How does a small protein grip a surface made of greasy side chains, exposed backbone and a scattering of charges? It has to cover the grease without crowding it, and find partners for the polar groups it hides from water. Here that surface belongs to a universal stress protein from a Cyclobacteriaceae bacterium.

The target: MKIMIASDLSENSLLMIEEGVKLARQLNGAVWIIHVVDNTSQYSNLAPGLPKVWNWEEIEQYAIEFLTRETQKYGDVDKEVMVRIGDPKKEIIEQATKLDISYLIIGTHGNTGLSHWVMGSNAEYLIRHATVPVIVVPYKKEAH

The starting minibinder, 76 residues long: MAKLSYDEKTNEIVLTSSKGKVVRIEATKDIKPVKLPDGSYQIAVKTLAALVTVIHTIAQVGEKLKIEIFLDKNLN

Predicted structure:
């Protein structure tokens, strides 16, 4: 069984990774942790030759090192860190299909509750277009 | 494609495969159907143990499913 976890490098996604690792342990499964460096919102034609594209590779390396460090404590689980550059929603679907992922875990930043699930545009796209089952984990805001 | 429905008379979430195989999941305090505005259903689970139960039951359908499972620890 193969479980893919989509991380945006936030603390909330680290909590979601913990839940996904717990699930993998109970299923004797492997884990793929994916982050996509979004190169679509930083794209600009206003200043040709600026190194914005070159910054993606540095961000990619940072994301690899960050996720490797934050997940090294899960040495008891077969896991891989994967970082891609592109459109997050499309890259996640492509890699989940290519790797024959059994379950895709995604988080939401919205409030919890059965009738009031609030989804970001990437999460809504993934739910509508994923070819694999999706597990949705809502994040709670800390009390203020 | 598999279809997900809810049988109110038996209180069961019903998975029907494209090949006609039917698998049923009893709704409990930890496993509940969620009706969407379009009349379709999703599955919500309160605990990791309930999620594992749902995953194992889904595996009995024997085909890829397009479903969403919500892990909501505040489920009532």
């Amino acid at each position: 069984m193969k479980i893919m976890i989509a991380s945006d490098l936030s603390e909330n996604s680290l909590l979601m990774i913990e839940e996904g690792v717990k699930l993998a342990r109970q299923l004797n499964g492997a884990v793929w942790i994916i982050h996509v460096v979004d190169n679509t919102s930083q794209y600009s034609n206003l200043a040709p030759g600026l190194p914005k594209v070159w910054n993606w590779e540095e961000i990619e390396q940072y994301a690899i090192e960050f996720l490797t460090r934050e997940t090294q404590k899960y040495g008891d689980v077969d896991k891989e860190v994967m970082v891609r550059i592109g459109d997050p929603k499309k890259e996640i679907i492509e890699q989940a299909t290519k790797l024959d992922i059994s379950y895709l875990i995604i988080g939401t930043h919205g409030n919890t509750g059965l009738s009031h699930w609030v989804m970001g545009s990437n999460a809504e796209y993934l739910i509508r277009h994923a070819t694999v089952p999706v597990i949705v984990v809502p994040y709670k805001k800390e009390a203020h | 494609m598999a279809k997900l429905s809810y049988d109110e008379k038996t209180n069961e979430i019903v998975l029907t495969s494209s090949k006609g195989k039917v698998v049923r999941i009893e709704a409990t305090k930890d496993i509940k159907p969620v009706k969407l505005p379009d009349g379709s259903y999703q599955i919500a689970v309160k605990t990791l143990a309930a999620l594992v139960t749902v995953i194992h039951t889904i595996a009995q359908v024997g085909e890829k499913l397009k479903i969403e499972i919500f892990l909501d620890k505040n489920l009532n």

All structures and outcomes here are computed, and none has been confirmed by experiment. Each design modifies the best so far, the incumbent. Replaced residues belong to the binder, and the partners they touch belong to the target.

What does L51M/I69Q do? Leu51, on the binder's helix, rests against Leu23 and Ile135, while Ile69, on its strand, forms backbone hydrogen bonds with Val134 and Val136. The design is predicted to bind far worse, with no reliable placement on the target. A polar glutamine may suit this greasy surface poorly, though methionine could share the blame.

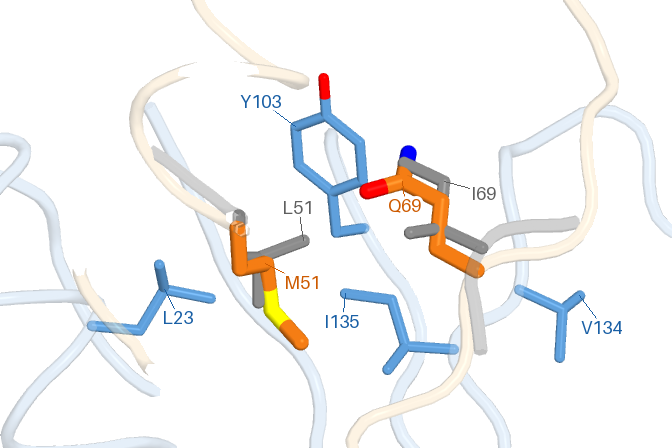
I69Q and L51M near target Leu23, Val134 and Ile135, with old side chains gray, new ones orange and target residues blue. In every panel, a dashed line is a polar contact in that particular model; the text follows the consensus of the predictions, so the two can differ.

How about I58L/L71P? Ile58 grazes Tyr103, and Leu71 bonds to the backbone of Val136 and touches Val137. The pair is predicted to be strongly deleterious, and the binder's position becomes uncertain. Proline has no amide hydrogen to donate, so it probably disrupts the strand pairing.

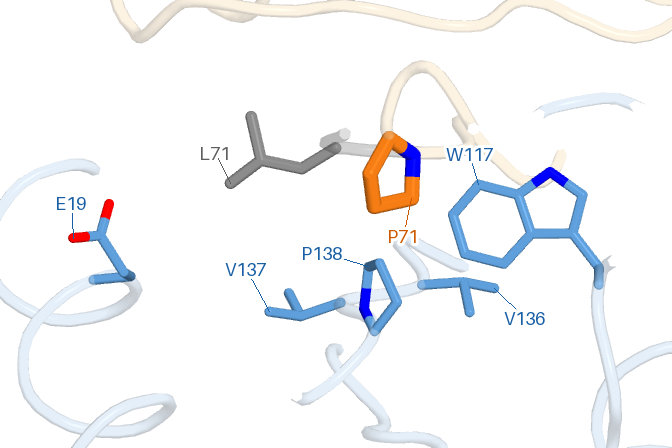
L71P laid onto the earlier pose, near target Val136, Val137 and Pro138.

What comes of I55F/I69V/L75M? Ile55 nestles among the target's Met1, Leu23, Leu27 and Tyr103, Ile69 pairs with the target strand, and Leu75 has no regular partner. This is expected to be a much weaker binder. No trustworthy complex emerges, but phenylalanine may overfill its hollow, or valine may cover too little.

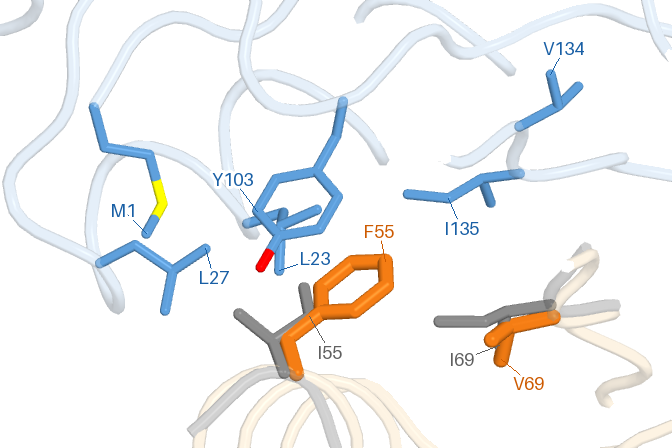
I55F and I69V near target Met1, Leu27, Tyr103 and Ile135.

And I67M/D72W? Ile67 bonds to the backbone of Val134, while Asp72 bonds to that of Gly113 and touches Trp117. The prediction is much worse binding. Met67 keeps its backbone bond and reaches Pro133, but Trp72 trades both aspartate contacts for Leu114. Losing a small polar anchor is a plausible cause.

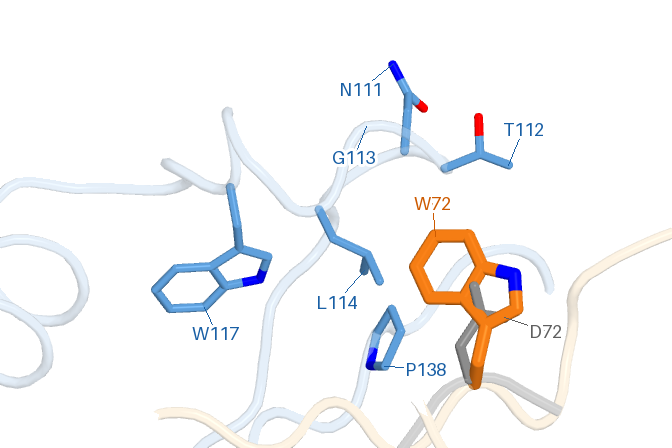
D72W beside target Gly113, Leu114 and Trp117.

Where does K29P/H56A/L71N lead? Lys29 has no lasting contact, His56 leans on Leu27, and Leu71 meets Val136 and Val137. The set is predicted to be very harmful. Ala56 loses Leu27, Asn71 keeps its backbone bond but loses Val137, and binder Asp72 releases Gly113. Reduced nonpolar cover may explain the drop.

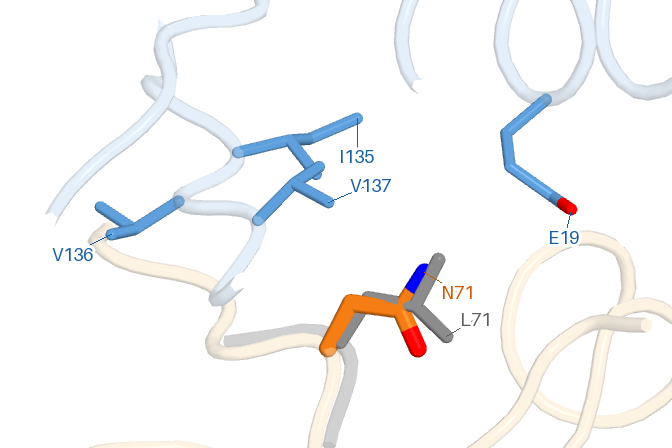
L71N near target Glu19, Val136 and Val137.

What happens with H56R/K73P? His56 lies against Leu27, and Lys73 forms a salt bridge with Glu19. The design is predicted to bind better and becomes the incumbent. Arg56 hydrogen-bonds to the backbone of Gln26, Pro73 gives up the bridge and meets Pro138, and binder Lys66 gains bonds to the Ile127 and Ala130 backbones. Arginine's reach and proline's rigidity could both contribute.

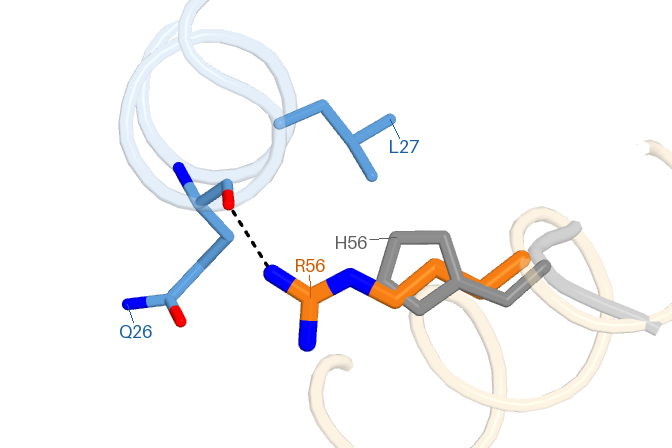
H56R beside target Gln26 and Leu27.

How does I55V/L65P/E68A fare? Ile55 fills the hollow by Leu27 and Tyr103, Leu65 brushes Pro133, and Glu68 lies against Ile127. The trio is predicted to be beneficial and is carried forward. Val55 keeps every partner but Leu23, Pro65 settles against Pro133, and Ala68 only skims Ile127 and Val134. Elsewhere, binder Ala44 reaches Leu114 and Lys64 bonds to the Ile101 backbone, although Lys66 loses its new bonds. Smaller side chains and one less charge beside a greasy patch may allow a snugger fit.

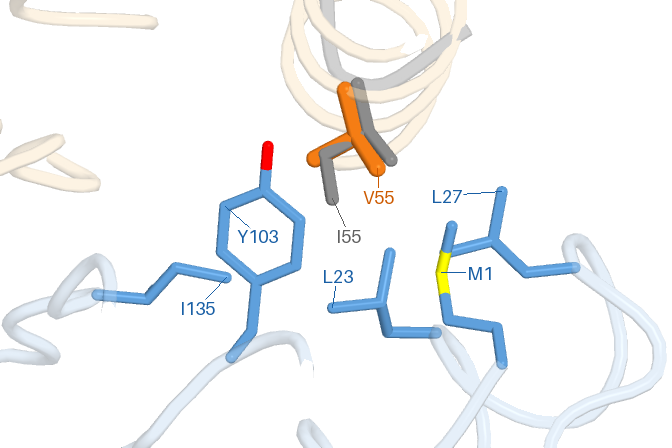
I55V among target Met1, Leu23, Leu27 and Tyr103.

What about I69K/L75W? In the incumbent, Ile69 touches Ile135 besides pairing with the strand, and Leu75 grazes Leu114. A far weaker binder is expected. The binder shifts, Lys69 loses the backbone bonds, Trp75 finds no stable partner, and contacts with Leu114 and Pro133 disappear. A charge is probably hard to accommodate at 69, as glutamine's polarity may have been.

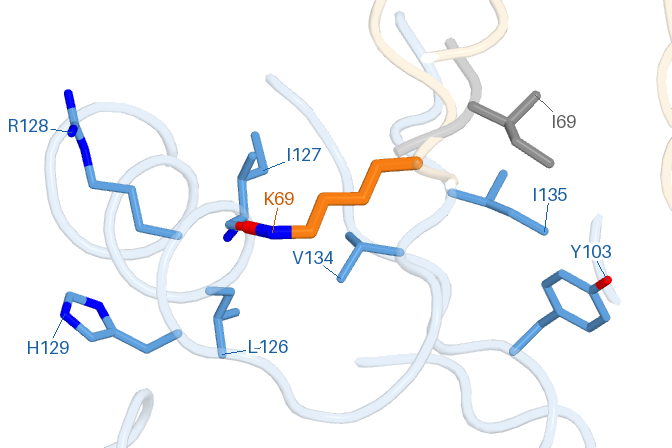
I69K near target Tyr103, Val134 and Ile135.

What is the effect of Q42A/I67L? Gln42 has no consistent partner, and Ile67 bonds to the backbone of Val134. The change is predicted to be neutral, so the incumbent stays. Leu67 retains the bond and adds contact with Pro133, which apparently counts for little.

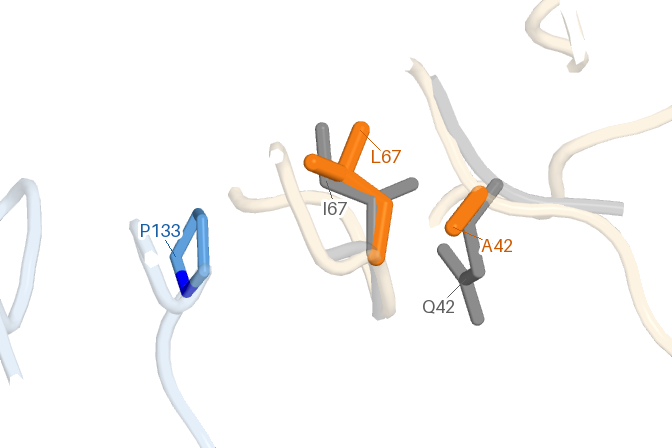
I67L and Q42A, shown with target Pro133.

What follows from P65Y/A68Y? Pro65 sits against Pro133, and Ala68 lightly touches Ile127 and Val134. This design is predicted to bind much worse. Tyr65 keeps Pro133 and hydrogen-bonds to Tyr103, while Tyr68 presses on Ile127 and Val134, but binder Lys64 loses Ile101. The added contacts do not explain the result, though bulky rings might strain the fit.

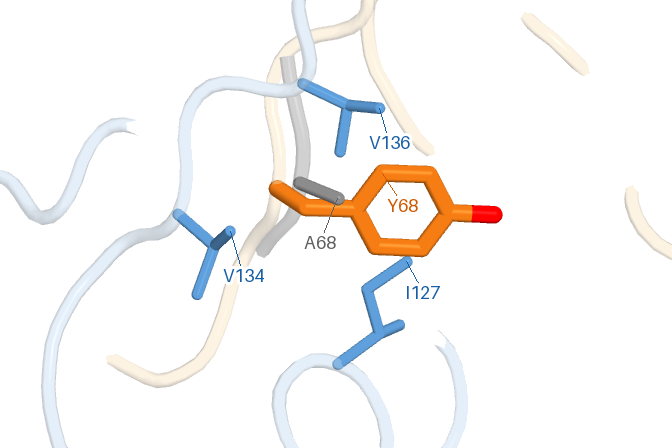
A68Y beside target Ile127, Val134 and Val136.

How do things go with M1I/I67M/F70Y? The binder's Met1 brushes Thr131, Ile67 pairs with Val134, and Phe70 lies against Trp117, Met119 and Val136. Predicted binding is about the same, and the incumbent remains. Ile1 has no regular contact, Met67 keeps its bond, and Tyr70 holds the same partners while adding Leu114, which binder Ala44 loses. Methionine's tolerance here suggests that D72W drove the earlier I67M/D72W loss.

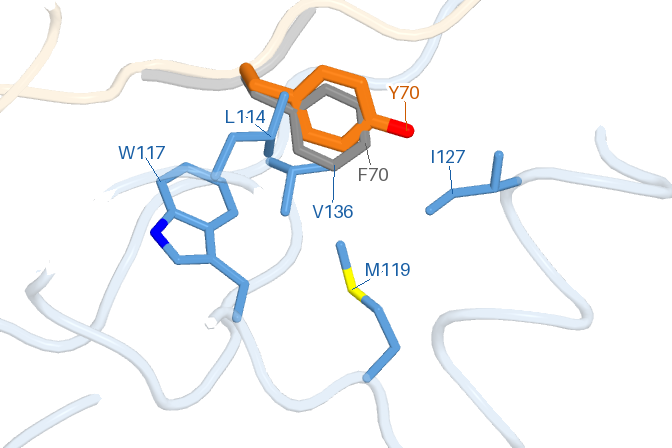
F70Y among target Leu114, Trp117, Met119 and Val136.

What does L48I/I58M bring? Leu48 contacts Lys22 and Leu23, and Ile58 grazes Tyr103. The pair is predicted to be harmless, without displacing the incumbent. Ile48 only skims Glu19 and Gln26, and Met58 stays marginal. Binder Met1 gains Val132 and Lys66 regains Ala130, perhaps offsetting the looser helix contact.

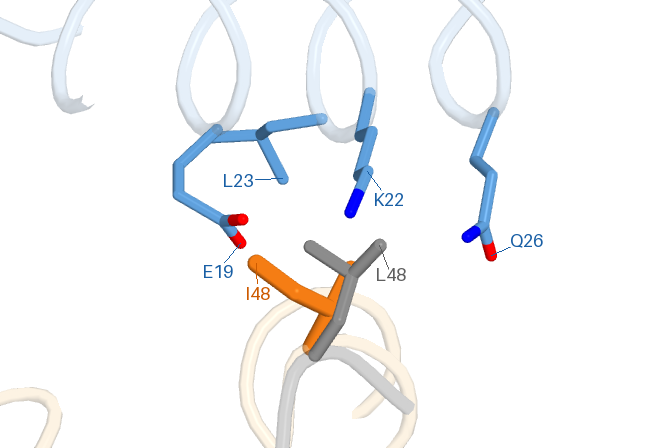
L48I near target Glu19, Lys22, Leu23 and Gln26.

And V52L/K66E/I67W? Val52 touches Gln26, while Lys66 and Ile67 bond to the backbones of Arg128 and Val134. These replacements are predicted to be highly deleterious. Leu52 adds Leu23 and Leu27, but Glu66 and Trp67 both lose their bonds. Glutamate cannot donate to a backbone carbonyl as lysine can, and tryptophan may be too large for the strand edge.

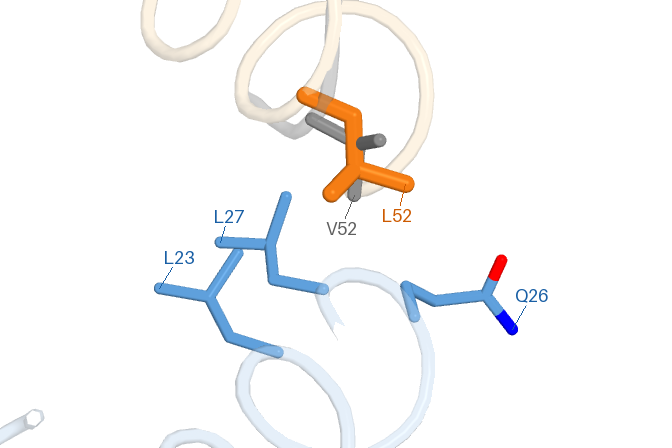
V52L beside target Leu23, Gln26 and Leu27.

What results from L15I/T16R/I67L? Leu15 and Thr16 make no sustained target contact, and Ile67 pairs with Val134. The design is expected to be neither a stronger nor a weaker binder, leaving the incumbent in place. Ile15 and Arg16 stay off the interface and Leu67 preserves the bond, so presumably little changes for the target.

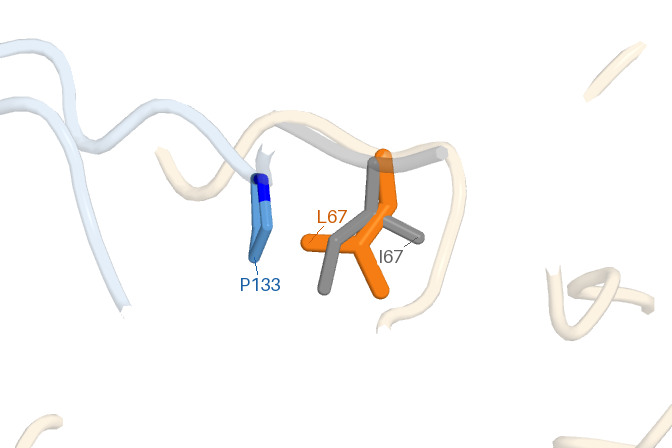
I67L with target Pro133.

How does L51K/R56F/N74H turn out? Leu51 touches Leu23 and Ile135, Arg56 holds Gln26 and Leu27, and Asn74 brushes Thr112. Far worse binding is predicted, with no dependable docking position. Lysine would put a charge in a greasy spot, and phenylalanine cannot make arginine's hydrogen bond, so either could be responsible.

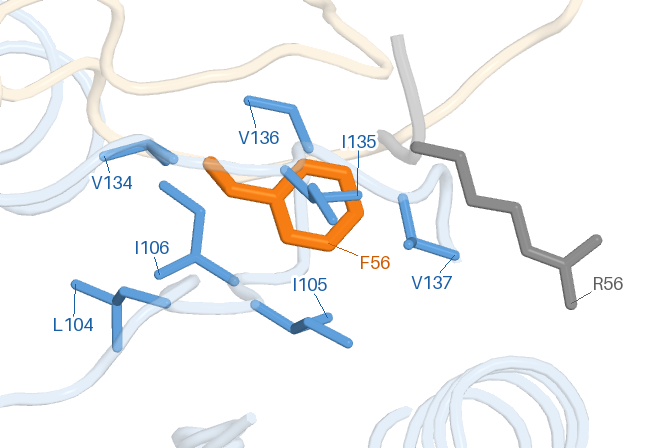
R56F laid onto the earlier pose, with target residues including Ile135, Val136 and Val137.

What about R56S/A68P/L71Y? Arg56 bonds to Gln26, Ala68 skims Ile127 and Val134, and Leu71 meets Val136 and Val137. The combination is predicted to be severely harmful. Ser56 loses Gln26, and Pro68 leans on Ile127 while neighboring Ile67 loses its bond to Val134. Tyr71 keeps its partners and hydrogen-bonds to Glu19, but binder Val34 and Ala44 leave Leu114. Proline may distort the strand, and serine is probably too short.

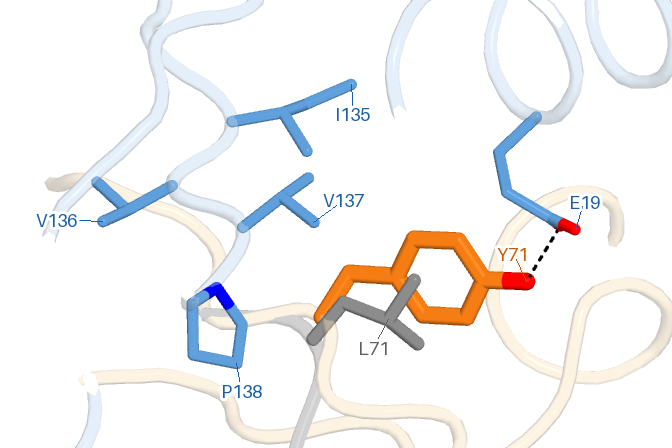
L71Y near target Glu19, Val136 and Val137.

The best design overall carries I55V/H56R/L65P/E68A/K73P. It is predicted to bind far better than the start, with a confidently modelled interface.

Its sequence: MAKLSYDEKTNEIVLTSSKGKVVRIEATKDIKPVKLPDGSYQIAVKTLAALVTVVRTIAQVGEKPKIAIFLDPNLN

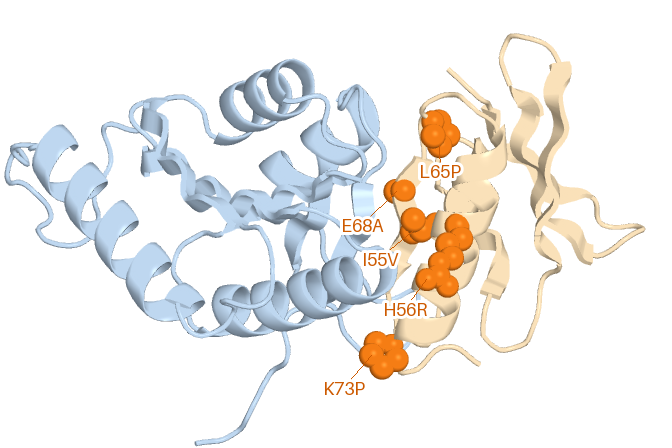
The final complex, with the target pale blue, the binder pale orange and side chains that differ from the start as orange spheres.

So what does this target want? The predictions favor a binder strand whose positions 67, 69 and 71 pair with the backbone of target Val134 and Val136. Isoleucine at 69 and leucine at 71 cover Ile135 and Val137, while 67 accepts isoleucine, leucine or methionine. Position 68 does well with alanine, and 70 with phenylalanine or tyrosine against Trp117 and Met119.

On the binder's helix, they favor leucine at 51 and valine at 55 for the greasy surface around target Leu23, Leu27 and Tyr103, with arginine at 56 reaching the Gln26 backbone. In its loops, they favor prolines at 65 and 73, lysines at 64 and 66 facing target Asp100 and the Arg128 backbone, and aspartate at 72.

They disfavor proline within the pairing strand, polar or charged side chains at 51 and 69, and large rings at 55, 65, 67, 68 and 72, even where these add contacts. Because the replacements came in groups, each single-position preference remains an inference.